# Designing an antibody Fv against an XRE family regulator

The target is a bacterial transcriptional regulator of the XRE family, or possibly one domain of it.

Target sequence: MAKCHISNTIRVLRFNHHEMTQQQLADLVGVTRQTIVAIENGKYSPSLELAFKISRVFNLGVEDIFSYTEEQEK

Its binding site spans helices, loops and a short strand, mixing polar side chains with hydrophobic patches. The binder is an antibody Fv.

Starting design: VH: QVQLVQSGAEVKKPGASVKVSCKGSGYDFKEFIIHWVRQAPGQRLEWIGEILPLKDLPRYNQKFKGRVTLTVDISASTAYMELSSLRSEDTAVYYCARNDGGGAPIHIWGQGTLVTVSS VL: DVVMTQSPLSLPVTPGEPASISCRSSQSLLLGGILTYLNWYLQKPGQSPQLLIYGASNRASGVPDRFSGSGSGTDFTLKISRVEAEDVGVYYCMQDLQRPYTFGQGTKVEIK

Structure prediction before any mutation:
Amino acid sequence: MAKCHISNTIRVLRFNHHEMTQQQLADLVGVTRQTIVAIENGKYSPSLELAFKISRVFNLGVEDIFSYTEEQEK
Amino acid sequence: QVQLVQSGAEVKKPGASVKVSCKGSGYDFKEFIIHWVRQAPGQRLEWIGEILPLKDLPRYNQKFKGRVTLTVDISASTAYMELSSLRSEDTAVYYCARNDGGGAPIHIWGQGTLVTVSS
Amino acid sequence: DVVMTQSPLSLPVTPGEPASISCRSSQSLLLGGILTYLNWYLQKPGQSPQLLIYGASNRASGVPDRFSGSGSGTDFTLKISRVEAEDVGVYYCMQDLQRPYTFGQGTKVEIK
């Protein structure tokens, strides 16, 4: 499985937005809850389009929520 | 328990700056958005801005663009609001507030800080 | 900015009787057909505001069940089924869908 180099603060933001559930966020952006779970946990890097859709839910820019993490050699 | 405790009342002259502090206790400070809201005498509540300490990510009401700066000191569990170029119409009670862990927005409020701007 | 308009602005009440406060937003507060970003606060004399209702209809923790909220889209109502003396103060609706977050003018509830 490929490593995810994209980190995010989606869980914290959902919590601070009326405690939005993963299912509610998934419904808003047109994906499964499992996809949201995987993104939040760093198991899956979202497409650019999905990253924009998620960011628009919180009225933030993509880089306000998502960060690229450079990974050292294992 | 969860508390937000603000710094004391301030009296300032027009053109000066004020920095109000808001110390959070009883919770994980970095994960909760801190909002700043003011209320001039006899007026409605007015949202100034918010900051997510975890990301050091402020967002501002454009009405205050260029005059307000929101910062945090995570190690001190303290948020700060600095308002510059003060005018008499900035006389108000300034509140900090945070979202509640139960899903409620802007639920836990500080006691308020009266800022009086007079010449 | 989303304009929040309350009515009435002054509401004298008799204890034990119901009260109703209306709030209208200049644009829909419904996100994606799923979430409503309308909240109600009470500011008692000399105190910080306190949250009563969030998401149009959810009572905040510790808020008595005589308070209820309803509405959708742009039209919202706060009801107090039986007003008590401790309910006096200024009630505000507030939207937190779109920055800047905005409050209504307030409805002053007082015992007549």

Binder residues carry H: for the heavy chain or L: for the light chain, and target residues have no prefix. Numbering runs sequentially along each chain. None of these binders has been made or tested, so every structure and outcome here is a prediction.

At the start, the heavy chain meets target Arg11, Val12, Asn16 and Asp64, the light chain reaches Leu28 and Asn59, and both touch His18. Each variant is compared with the best design so far, called the working design.

## 1. H:L57F and H:G101D

Q: What happens when H:L57F adds an aromatic ring and H:G101D adds a negative charge?

A: The pair is predicted to be harmless but brings no gain, so it is not kept. H:Leu57 rests against target Leu60 and Asp64, whereas phenylalanine keeps only the Asp64 contact. Position H:101 merely grazes the target as either residue.

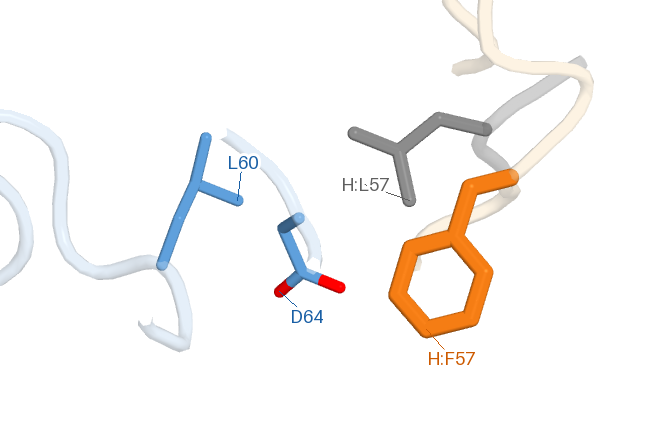
H:L57F is shown with the old side chain in gray, the new one in orange, and target Leu60 and Asp64 in blue. The close-ups each come from a single predicted structure, whose polar contacts are dashed; the text goes by what most predictions agree on, which may be fewer bonds.

## 2. H:P105G and L:G33D

Q: How does the design respond to H:P105G in CDR-H3 with L:G33D in CDR-L1?

A: By the model, it is more likely to bind, and both substitutions enter the working design. Proline's packing against target His18 gives way to backbone hydrogen bonds from H:Gly105 and H:Gly103, while L:Ile34 loses contact with Asp27. Removing the rigid ring may let the loop fit around His18. L:Asp33 makes no lasting contact, but its contribution cannot be separated.

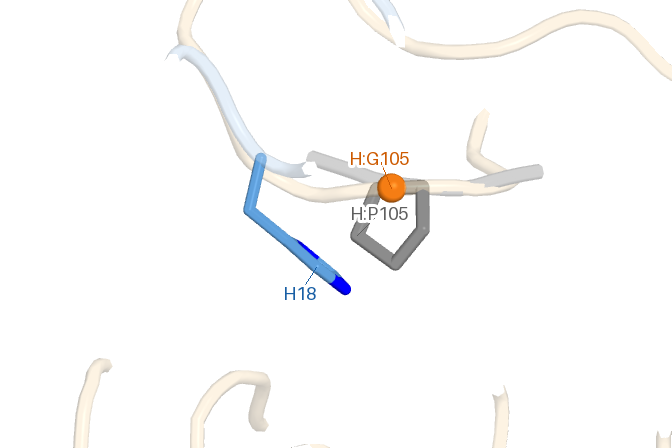
H:P105G is shown beside target His18.

## 3. L:I34V and L:R99T

Q: What follows from shortening two side chains with L:I34V and L:R99T?

A: The combination is predicted to be harmful and is dropped. Valine preserves the packing against target Gln24 and Leu28. Threonine, however, loses the hydrogen bonds that the long L:Arg99 makes to the backbone of Phe58 and Asn59. H:Arg59 also trades its salt bridge with Asp64 for a bond to the Asn59 backbone. These polar losses seem the likelier cause.

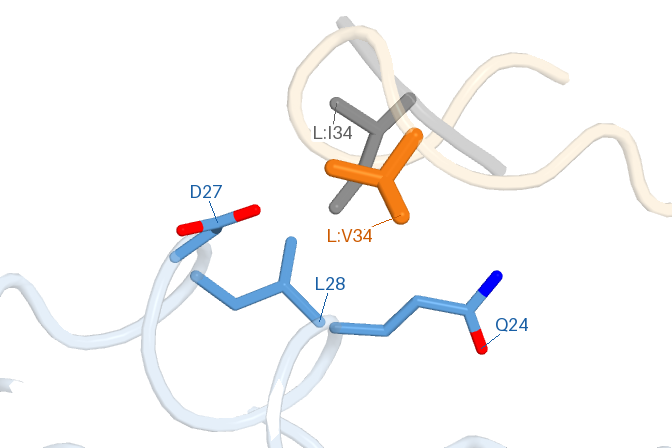
L:I34V is shown with target Gln24, Asp27 and Leu28.

## 4. H:D100G

Q: What does removing an acidic side chain with H:D100G do?

A: This substitution is predicted to be helpful and is carried forward. Neither residue has much contact with the target, but nearby H:Gly102 gains a backbone hydrogen bond to Glu19. L:Ile34 regains Asp27, while H:Leu57 loses Leu60. Added flexibility, or less negative charge near Glu19, may help the loop settle.

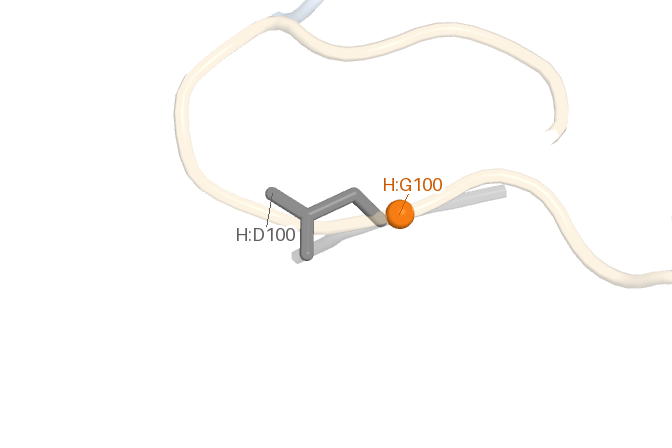
H:D100G is shown with no target residue close enough to draw.

## 5. H:L57T and H:A104G

Q: How do the smaller residues of H:L57T and H:A104G fare?

A: The model finds the variant about as likely to bind, and the working design stands. Threonine largely gives up leucine's contact with target Asp64, and H:104 stays at the fringe of His18. Two backbone bonds to His18 disappear, perhaps offset by new packing of L:Ile34 and L:Leu35 against Gln24.

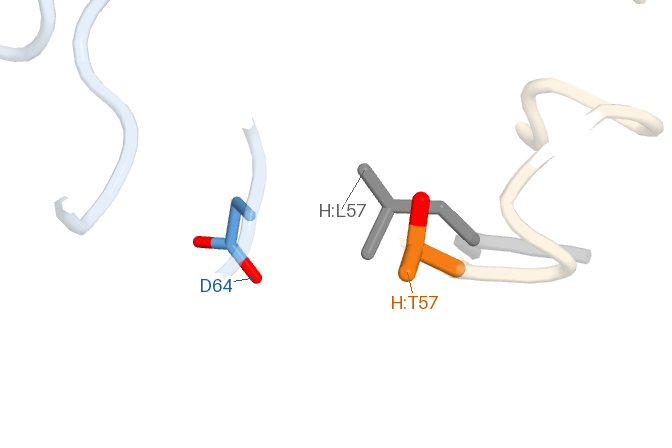
H:L57T is shown near target Asp64.

## 6. H:I33L and H:N99D

Q: What if H:I33L moves a side-chain branch while H:N99D turns an amide into an acid?

A: Binding becomes far less likely, by the model, and neither is kept. In the working design, H:Ile33 and H:Asn99 both pack against target Asn16 and hydrogen-bond to it. The variant cannot be placed reliably on the target, so its contacts are unknown. A changed shape or a partly buried charge beside Asn16 could be responsible.

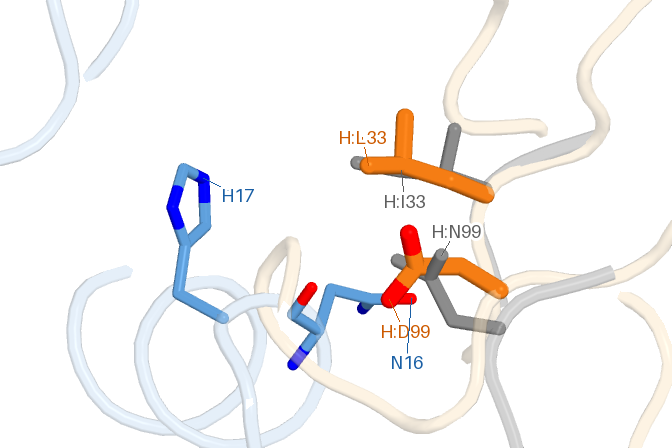
H:I33L and H:N99D are laid onto the earlier design's pose, beside target Asn16 and His17.

## 7. H:L57N and H:G103S

Q: What is the effect of two polar substitutions, H:L57N and H:G103S?

A: Together they are predicted to be harmful and are set aside. Asparagine only brushes target Asp64, and the backbone bonds from H:103 and H:105 to His18 vanish. H:Arg59 also loses Leu60, though some new packing appears elsewhere. Serine may restrict the loop, but variant 5 loses the same bonds without penalty, so they are not the whole explanation.

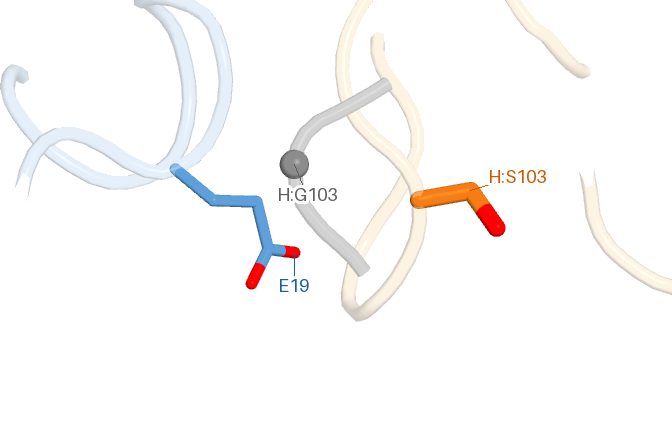
H:G103S is shown near target Glu19, with the old binder laid onto the new pose.

## 8. H:I33F

Q: What happens when H:I33F alone enlarges a hydrophobic side chain?

A: The model rates the variant less likely to bind, so isoleucine stays. Phenylalanine retains the contacts with target Asn16 and also reaches Leu13. L:Tyr37 gains a hydrogen bond to His17, while H:Gly105 loses its bond to His18. The ring may disturb the surrounding fit even as it adds contacts.

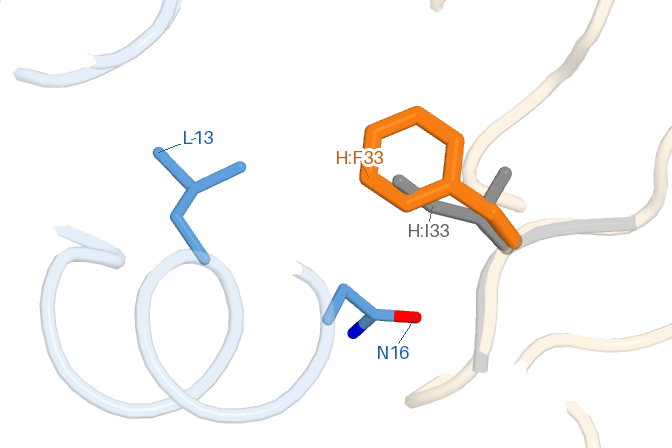
H:I33F is shown with target Leu13 and Asn16.

## 9. H:F32G and L:Y54H

Q: What comes of replacing two large aromatics through H:F32G and L:Y54H?

A: The predicted effect is neutral, and the working design is unchanged. Before and after, H:32 only skims target Asn16 and L:54 only skims His18. CDR-H3 loses backbone bonds to His18 and Glu19, but H:Ala104 now packs against His18 and L:Ile34 against Gln24, which may compensate.

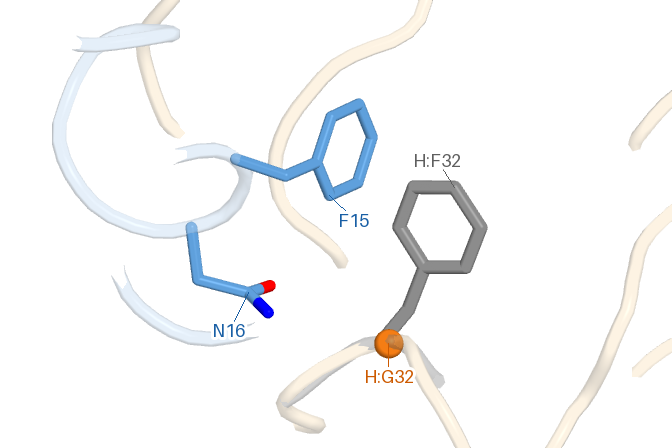
H:F32G is shown beside target Phe15 and Asn16.

## 10. H:P58I and H:N99V

Q: How do the branched hydrophobic residues of H:P58I and H:N99V affect the design?

A: They make it more likely to bind, by the model, and both are adopted. Valine gives up asparagine's hydrogen bonds to target Asn16 but still packs against it. H:Ile58, like the proline, has no steady contact. Nearby, H:Lys55 leaves Thr9, lies against Asp64 and bonds to the backbone of Glu63 and Asp64. The gain could come from an adjusted CDR-H2, from valine's fit, or from both.

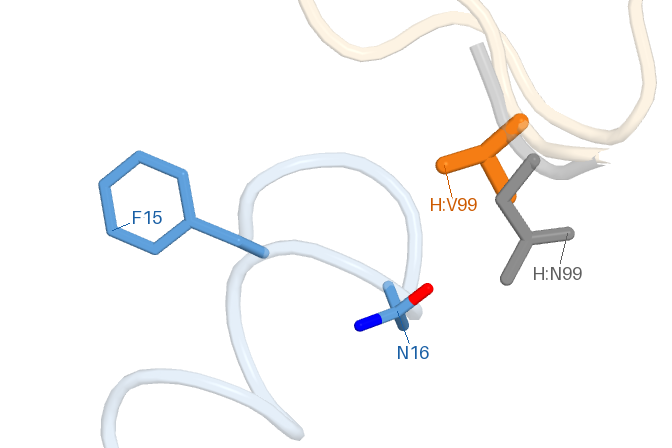
H:N99V is shown with target Phe15 and Asn16.

## 11. H:V99L and H:H107K

Q: What results when H:V99L lengthens a side chain and H:H107K adds a positive charge?

A: The pair is predicted to be harmful and is discarded. Leucine packs against target Asn16 as valine does, and H:107 has no persistent contact either way. The contacts do not explain the result.

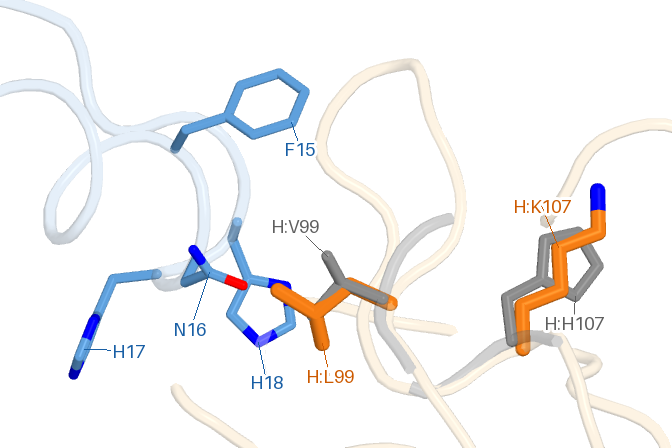
H:V99L and H:H107K are shown with target Phe15, Asn16, His17 and His18.

## 12. H:I33V and H:G103R

Q: What about trimming one residue with H:I33V and enlarging another with H:G103R?

A: By the model, this variant is less likely to bind, so it is not kept. Valine maintains the contacts with target Asn16. Arginine keeps the backbone bond to His18 and lies against His18 and Glu19, but loses glycine's backbone bond to Glu19. That loss or a looser fit at H:33 may matter.

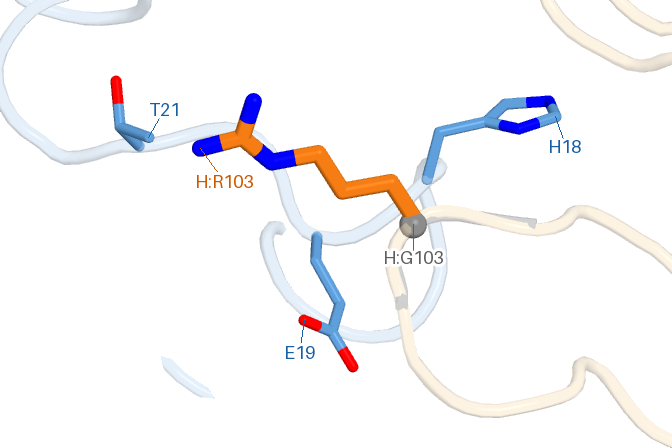
H:G103R is shown with target His18, Glu19 and Thr21.

## 13. L:Y54Q

Q: What does the framework substitution L:Y54Q do by itself?

A: It is predicted to be harmful, and tyrosine remains. Glutamine packs against target His18, which tyrosine hardly reaches, while H:Gly103 and H:Gly105 lose their bonds to it. Those bonds also disappear in the neutral variant 9, so glutamine's closer approach or the lack of compensating contacts may be the difference.

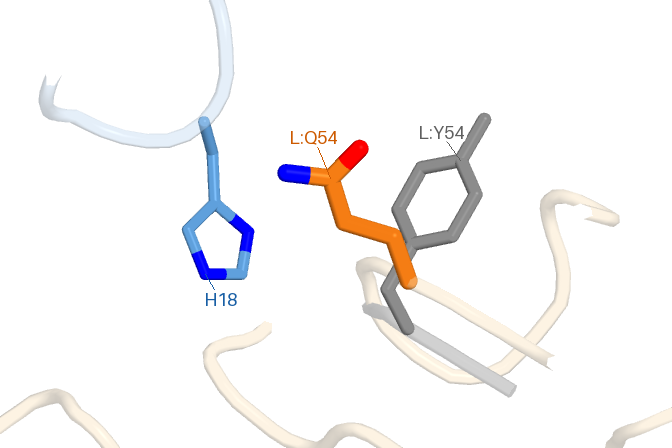
L:Y54Q is shown beside target His18.

## 14. H:F32R and H:G102A

Q: How does the design fare with H:F32R and H:G102A?

A: The model makes it less likely to bind, and both are dropped. Arginine grazes target Phe15 and Glu19 as well as Asn16, and alanine preserves the backbone bond to Glu19. These small contact changes offer no clear cause.

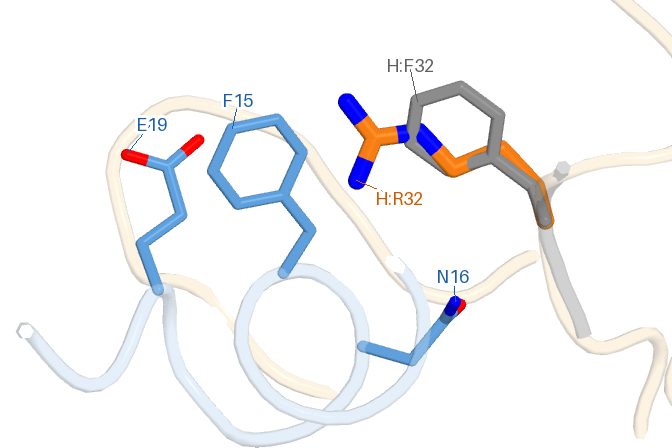
H:F32R is shown with target Phe15, Asn16 and Glu19.

## 15. H:I33Q and L:R99V

Q: What happens when H:I33Q adds polarity and L:R99V removes a charge?

A: The combination is predicted to be very harmful and is rejected. Glutamine keeps the contacts with target Asn16, but valine's side chain cannot replace arginine's bonds to the Phe58 and Asn59 backbone. H:Lys55 also loses its bond to Glu63. The parallel with variant 3 points to L:Arg99, although H:Gln33 may share the cost.

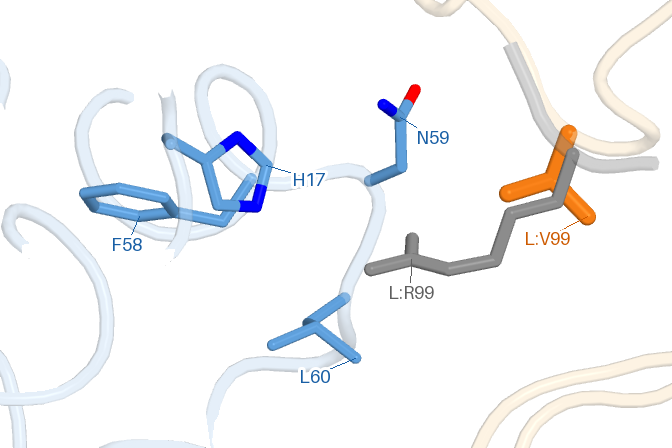
L:R99V is shown with target His17, Phe58, Asn59 and Leu60.

## The final design and what the target favors

The best design is variant 10, which carries H:P58I, H:N99V, H:D100G, H:P105G and L:G33D. By the model, it is far more likely to bind than the starting design, and its interface is predicted with confidence.

Final design: VH: QVQLVQSGAEVKKPGASVKVSCKGSGYDFKEFIIHWVRQAPGQRLEWIGEILPLKDLIRYNQKFKGRVTLTVDISASTAYMELSSLRSEDTAVYYCARVGGGGAGIHIWGQGTLVTVSS VL: DVVMTQSPLSLPVTPGEPASISCRSSQSLLLGDILTYLNWYLQKPGQSPQLLIYGASNRASGVPDRFSGSGSGTDFTLKISRVEAEDVGVYYCMQDLQRPYTFGQGTKVEIK

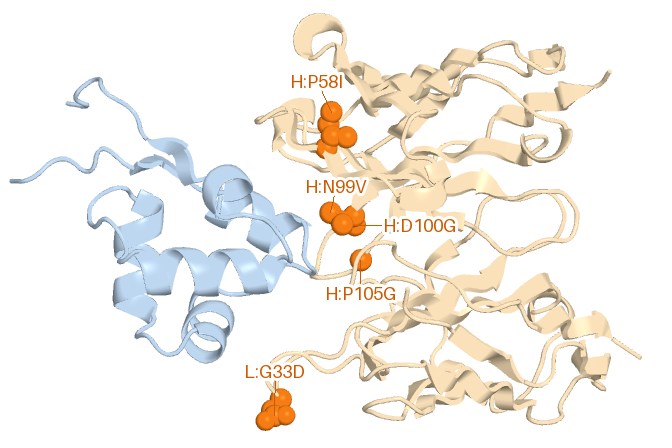
The final complex is shown with the target in pale blue, the binder in pale orange, and side chains that differ from the start as orange spheres.

The predictions favor compact, branched hydrophobic residues against target Asn16, namely H:Ile33 and H:Val99. At His18 and Glu19 they favor a glycine-rich CDR-H3 that bonds through the backbone of H:Gly102, H:Gly103 and H:Gly105, with L:Tyr37 and L:Asp96 also holding His18.

Long charged side chains supply further polar contacts. H:Glu31 pairs with Arg11 and H:Arg59 with Asp64, while H:Lys55 reaches Ser67 and the backbone from Glu63 to Ile65, and L:Arg99 reaches the backbone of Phe58 and Asn59. Aliphatic residues cover the hydrophobic patches, with H:Leu52 on Val12, H:Leu57 on Leu60, L:Leu31 and L:Ile34 on Leu28, and L:Leu35 on Met20.

The predictions argue most directly against phenylalanine at H:33 and glutamine at L:54. Paired substitutions also suggest avoiding other replacements of H:Ile33, a short residue at L:99, aspartate or leucine at H:99, and side chains at H:102 or H:103.